# Changing an antibody against an RNA-binding S4 domain-containing protein

The target is an RNA-binding S4 domain-containing protein from an Acholeplasmataceae bacterium: MKTTINIDTAYIKLGQFLKYARITDDGAAAKRFLAENPVLVDGVPESRRGRKLYPGMEITVADGVYVIGKS

The starting antibody Fv, numbered sequentially along each chain, is: VH: QVQLQESGAELMKPGASVKLSCKTSGYRFTLFTMEWLKQRPGHGLEWVGEIRPRNGETKYNEKFKGRATFTADTSSNMAYMQLSSLTTEDSAIYYCARSLLALGRAFDYWGQGTSVTVSS VL: DIVMTQSPSSLSVSAGEKVTLSCKSSQSLLYEKYPNLAVAWYQQKPGQAPKLLIYGNSYRYSGVPDRFTGSGSGTDFTLTISSVQAEDLAVYYCQNIYSDPLTFGAGTKLELK

A model of the two together, with the target as the first chain:
């Protein structure tokens, strides 16, 4: 089951995405989360909270799959 | 820091039921799947099944279906496995472990294991 | 059920040697889309729970030393340890993460000469 997360900017950084999707509460929590919990971006492991996520990208994290959409 | 702390060793008689616990800390319990595994000497590791604490959804290995029951208490971050109608073949170390989709359901954090001994 | 067959069952090596452990699945584990969800590898030392080394065939889990490398696809998967160290003495398991029920190989015991 995929959840669409719509953004109104050109991209959202992975750390910002985790907060926006309510997986973490803040930026410090995002850093800890990525250190302890693998994440996939378009099927490839990613650990950098600064990774830019553009519309159409798929993020696999925790027990969910997310797709970046446009507002 | 992620920790899974399992309950202590159990000495049981055939036909009894046992309930094992797994206390979690250091991560958001409801965001991840909890897995249960059995390990016997000479038989390696067997997957017993899983529970999604978010909604209570379970999957059981057919070998254990009807005898194993998983529950989760999200208020205490505890997962439980109850195994009924015990036989000596249930003597093993049982693990709880965390899984997530990014790992393809591999298990990244494990409890220390609970020894269950079933003997007459 | 997918059967995961590991070989050899045990292996005795000298420190510093390169080691290759084999894991073969009873059917092809190919995914139409990513993520690659076929095989994981674990290390288990006596008296301890398994530790995850490799997931998605070849992705190294956080904190795992570079000397551990996973590879393979389809039915043939390998774990390579480029220079074995004393702390690497353990049983190594491969796991089907492709489909239910999740299944494990019987393990390869790595010993130091």

All structures and outcomes here are computed by a model: plausible, but not checked by experiment.

## Light-chain S62Y

Light-chain S62, in CDR-L2, has no lasting contact with the target. What does a tyrosine do here?

Predicted affinity increases, and this candidate becomes the parent. The tyrosine lies along target residues A35 to P38 and hydrogen-bonds to the L34 backbone, apparently reaching a helix end that serine is too short to use.

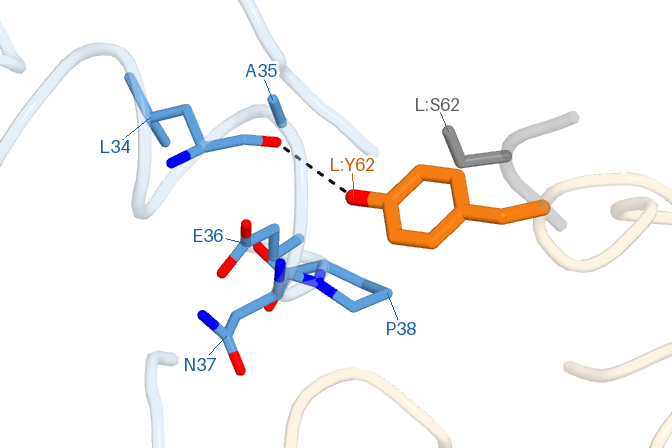
Light-chain S62Y beside target L34 to P38, with the old side chain gray, the new one orange and the target's residues blue. Here and below, any dashes link polar atoms that lie close in one sampled model; some don't hold up in repeat predictions, and the text doesn't count them.

## Heavy-chain S99F

Heavy-chain S99, in CDR-H3, also lacks a steady partner. How does phenylalanine fare in its place?

Predicted affinity decreases sharply. The ring meets target D63, and heavy-chain L100 gains contact with target N37 and P38, while heavy-chain F32 loses N37. The loop, as it stands, may accommodate this bulk poorly.

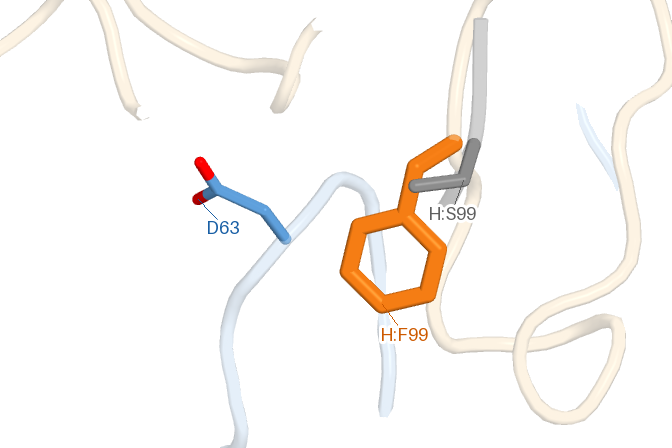
Heavy-chain S99F with target D63.

## Heavy-chain F32Y

Heavy-chain F32, in CDR-H1, rests against target F33, N37 and A62. What follows from adding a hydroxyl?

The result is a large decrease in predicted affinity. Tyrosine hydrogen-bonds to N37 and keeps A62, but loses F33. The new bond probably cannot make up for the lost aromatic contact.

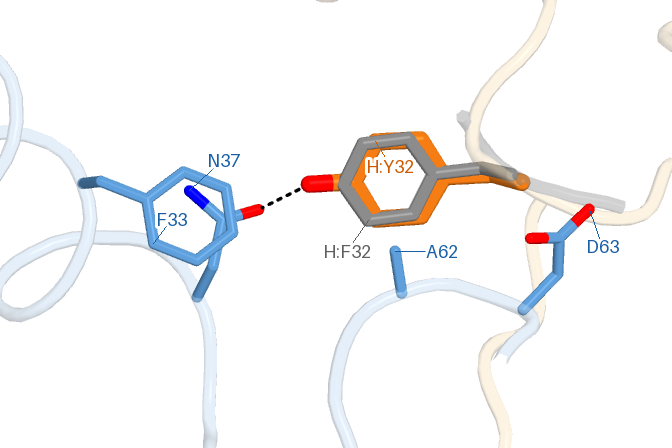
Heavy-chain F32Y with target F33, N37, A62 and D63.

## Heavy-chain R54D

Heavy-chain R54, in CDR-H2, forms a salt bridge with target D63. What happens when its charge is reversed?

Predicted affinity decreases. Aspartate finds no stable partner, and heavy-chain R52 loses its own bridge to D63. Although heavy-chain T33 gains hydrogen bonds there, this acidic target residue seems better served by positive charge.

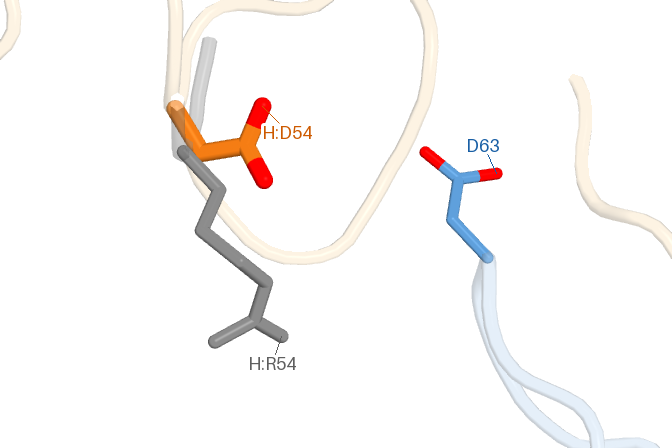
Heavy-chain R54D with target D63.

## Light-chain Y59F

Light-chain Y59, in CDR-L2, leans on target P45. Does removing its hydroxyl matter?

Predicted affinity is essentially unchanged, so the parent stays. Phenylalanine touches P45 too, suggesting that the ring is enough for this contact.

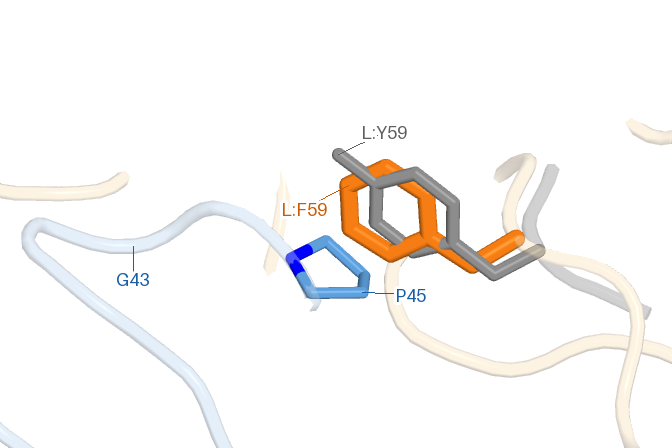
Light-chain Y59F with target G43 and P45.

## Heavy-chain L101N and light-chain Y62S

Heavy-chain L101, in CDR-H3, touches target D63 and G64 and shares a backbone hydrogen bond with A62. Light-chain Y62 spans target L34 to P38. What do asparagine and serine do in their respective places?

Together they decrease predicted affinity. Asparagine keeps the A62 bond and adds one to the D63 backbone, but loses G64; serine gives up all the tyrosine's contacts. Undoing the earlier gain is a likely cause, though the two effects cannot be separated.

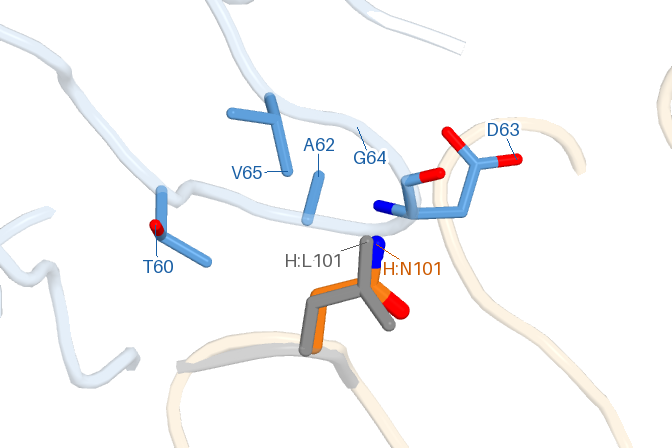
Heavy-chain L101N with target T60 and A62 to V65.

## Heavy-chain L31K

Heavy-chain L31, in CDR-H1, sits against target I23, and its backbone hydrogen-bonds to that of D63. How does lysine compare?

The model predicts a decrease in affinity. The backbone bond survives, but the I23 contact goes, as does the bridge from heavy-chain R52 to D63. A charged side chain is probably a poor partner for the nonpolar isoleucine.

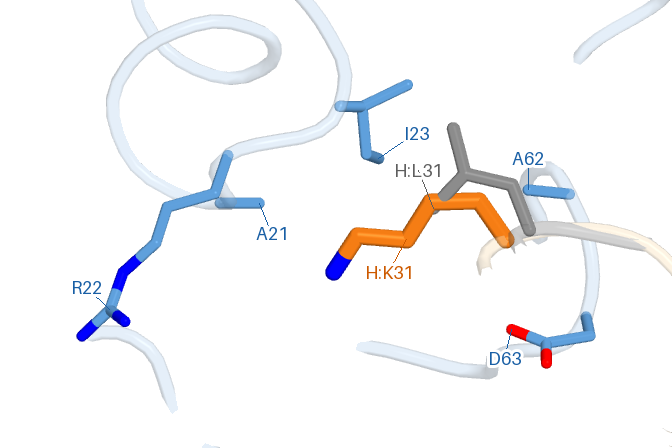
Heavy-chain L31K with target A21 to I23, A62 and D63.

## Heavy-chain S99F and L101N

In the parent, heavy-chain S99 still has no steady contact, and heavy-chain L101 lies along target A62 to G64. What happens when phenylalanine and asparagine arrive together?

Predicted affinity increases, making this the new parent. F99 holds no steady contact, but N101 now hydrogen-bonds to the target's P38 backbone and touches L40, T60, V61 and A62. Heavy-chain L100 shifts from target A62 to P38, and heavy-chain L103 reaches T60.

The loop appears to settle into a different arrangement. Since S99F alone is strongly unfavorable, its effect evidently depends on its neighbor, and the gain belongs to the pair.

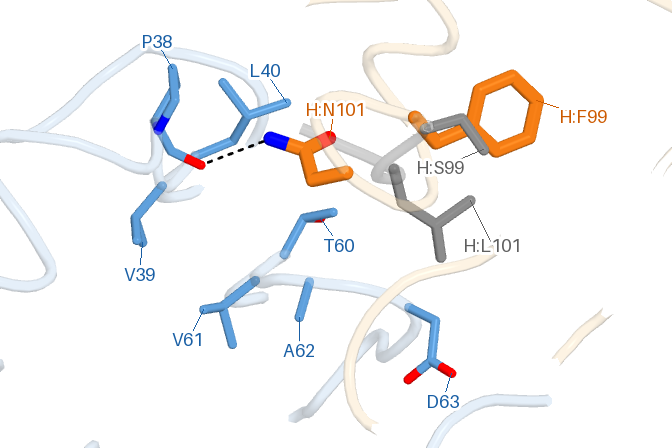
Heavy-chain S99F and L101N with target P38 to L40 and T60 to D63.

## Heavy-chain G104L

Heavy-chain G104, in CDR-H3, only grazes target L40. What comes of giving it a leucine side chain?

An increase in predicted affinity follows, and the change is carried forward. Both L104 and heavy-chain L103 now press against L40, and heavy-chain F99 reaches target A62. Burying the nonpolar L40 probably outweighs the contacts lost elsewhere, including heavy-chain F32 with target N37 and light-chain Y61 with target P38.

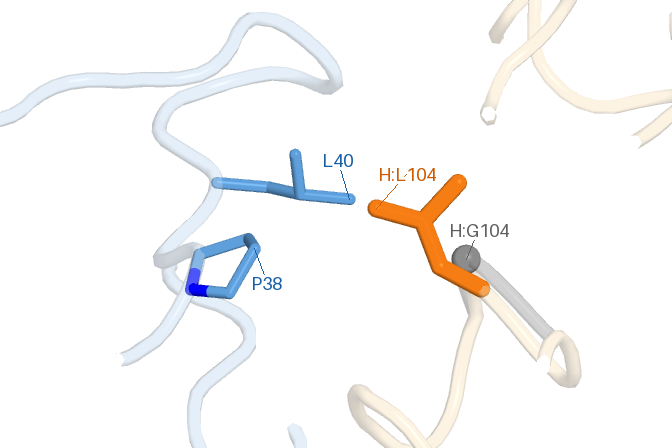
Heavy-chain G104L with target P38 and L40.

## Heavy-chain R98P and light-chain Y34I

Heavy-chain R98, in CDR-H3, hydrogen-bonds to target N37. Light-chain Y34, in CDR-L1, covers target D42, G43 and E58 and hydrogen-bonds to E58. How does the antibody respond to proline and isoleucine, respectively?

Predicted affinity decreases steeply, and the model cannot place the antibody reliably, so no new contacts can be read. Neither replacement can form the old side-chain hydrogen bond, and proline may distort the loop; either change could be responsible.

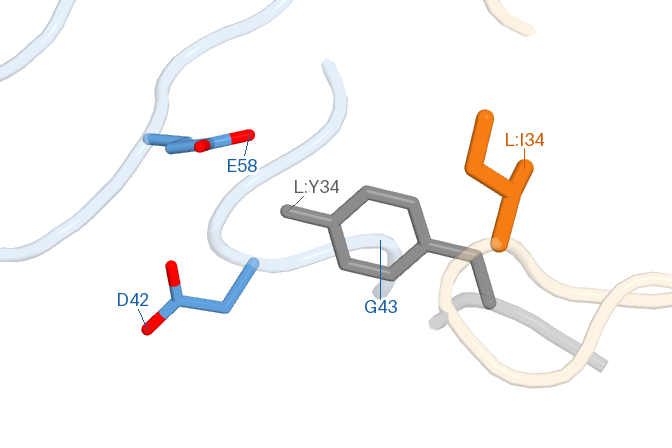
Light-chain Y34I with target D42, G43 and E58.

## Heavy-chain A102G and light-chain Y34V

In the current parent, heavy-chain A102 of CDR-H3 touches target D63 and makes the backbone hydrogen bond with A62. Light-chain Y34 still meets target D42, G43 and E58. What if they become glycine and valine?

There is a large decrease in predicted affinity. Glycine retains the backbone bond but loses D63, valine reaches only G43, and light-chain K33 loses its salt bridge to target E58. Both strongly unfavorable pairs that replace Y34 hint at its importance, but neither isolates it.

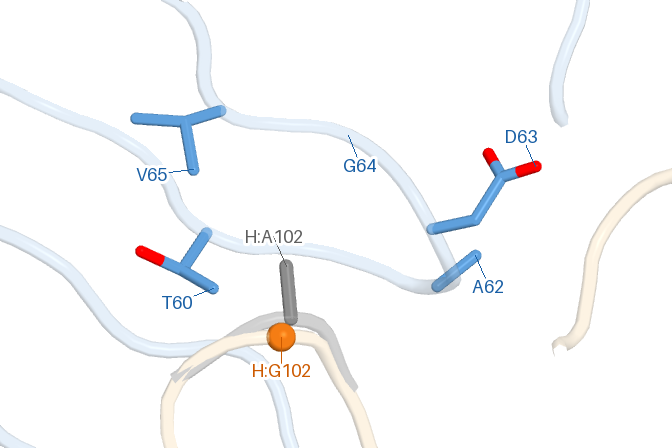
Heavy-chain A102G with target T60 and A62 to V65.

## Heavy-chain L100I

Heavy-chain L100, in CDR-H3, rests on target P38. Does its isomer, isoleucine, behave any differently?

Predicted affinity decreases. Isoleucine still touches P38, but neighboring heavy-chain F99 loses target A62 and D63. Branching closer to the backbone may disturb the loop's fit.

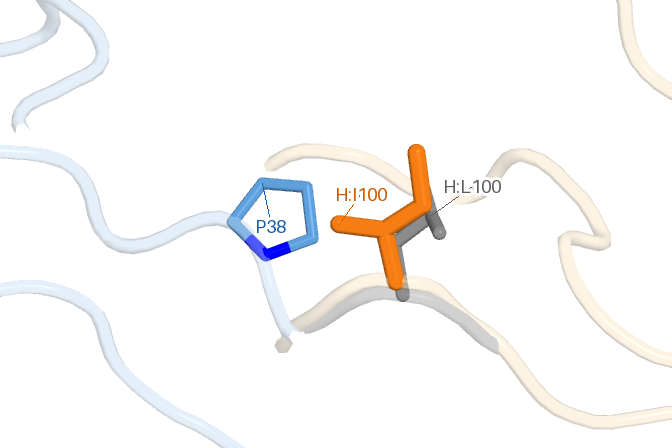
Heavy-chain L100I with target P38.

## Heavy-chain A102L

Heavy-chain A102 lies beside target D63, its backbone bonded to that of A62. What does the larger leucine bring?

It brings a decrease in predicted affinity. Leucine keeps both interactions and also reaches target G64 and V65, so the contacts do not explain the loss. Touching more of the target is not always an advantage.

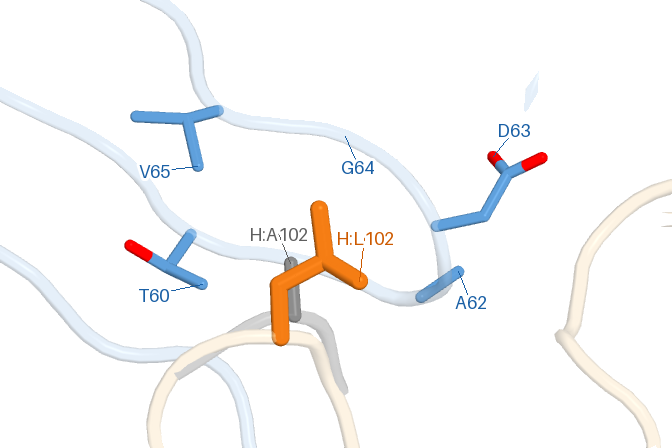
Heavy-chain A102L with target T60 and A62 to V65.

## Heavy-chain T30D

Heavy-chain T30, in CDR-H1, just brushes target D63. What is the effect of a negative charge here?

Predicted affinity holds about level, and the parent is kept. Aspartate is similarly peripheral, perhaps too far from D63 for repulsion to matter.

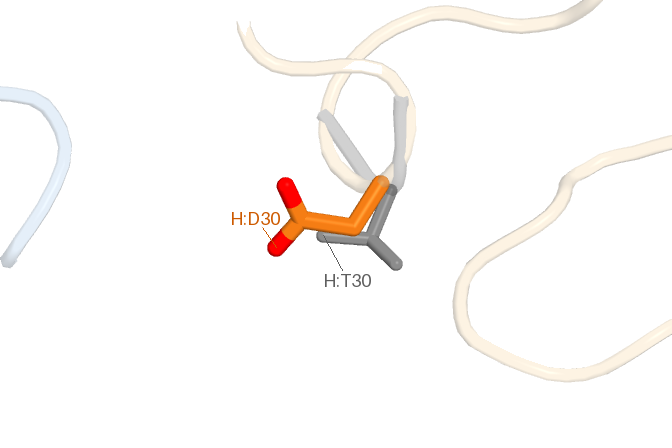
Heavy-chain T30D, with no target residue near enough to be drawn.

## Light-chain K33E

Light-chain K33, in CDR-L1, forms a salt bridge with target E58 but lies near the like-charged K2. How does glutamate compare?

Predicted affinity hardly moves, and the change is not retained. Glutamate bridges to K2 and lies near E58, so attraction and repulsion seem simply to trade places.

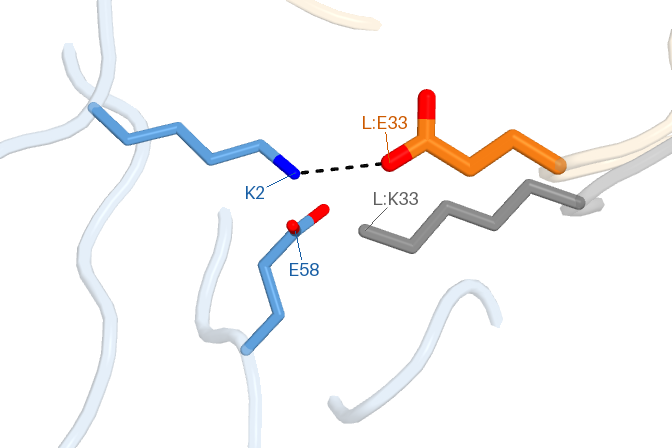
Light-chain K33E with target K2 and E58.

## The resulting design

The best design carries light-chain S62Y and heavy-chain S99F, L101N and G104L. Its interface is modelled with confidence, and its predicted affinity is far above that of the starting antibody.

Its sequence is: VH: QVQLQESGAELMKPGASVKLSCKTSGYRFTLFTMEWLKQRPGHGLEWVGEIRPRNGETKYNEKFKGRATFTADTSSNMAYMQLSSLTTEDSAIYYCARFLNALLRAFDYWGQGTSVTVSS VL: DIVMTQSPSSLSVSAGEKVTLSCKSSQSLLYEKYPNLAVAWYQQKPGQAPKLLIYGNSYRYYGVPDRFTGSGSGTDFTLTISSVQAEDLAVYYCQNIYSDPLTFGAGTKLELK

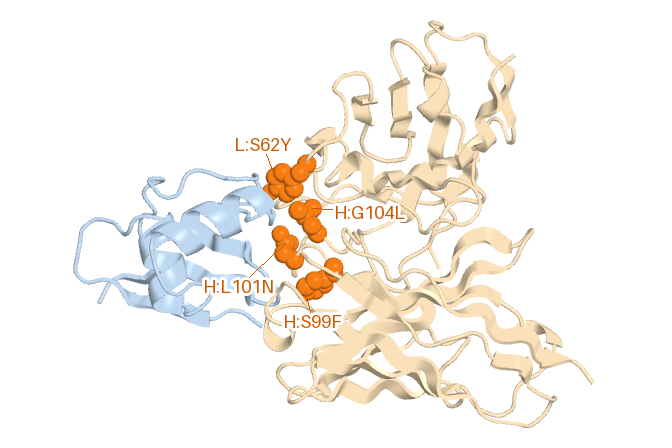
The whole final complex, with the target pale blue, the antibody pale orange and side chains that differ from the start as orange spheres.

## What this target wants from a binder

The predictions favor a CDR-H3 fitted across target P38, L40 and T60 to D63. On the heavy chain, that means F99 paired with a hydrogen-bonding N101, leucine at 100, a small alanine at 102, and nonpolar L103 and L104 over target L40.

Around that loop, they favor heavy-chain L31 against target I23, heavy-chain F32 against target F33, and positive charge from heavy-chain R52 and R54 at target D63. On the light chain, they favor tyrosine at 62 along target A35 to P38, while either tyrosine or phenylalanine serves at 59. Heavy-chain R98 and light-chain Y34, hydrogen-bonded to target N37 and E58, look worth keeping, though neither is changed alone.

On the heavy chain, the predictions argue against lysine at 31, tyrosine at 32, aspartate at 54, isoleucine at 100, leucine at 102, and F99 while 101 remains leucine. The charge changes tried at heavy-chain 30 and light-chain 33 make little predicted difference.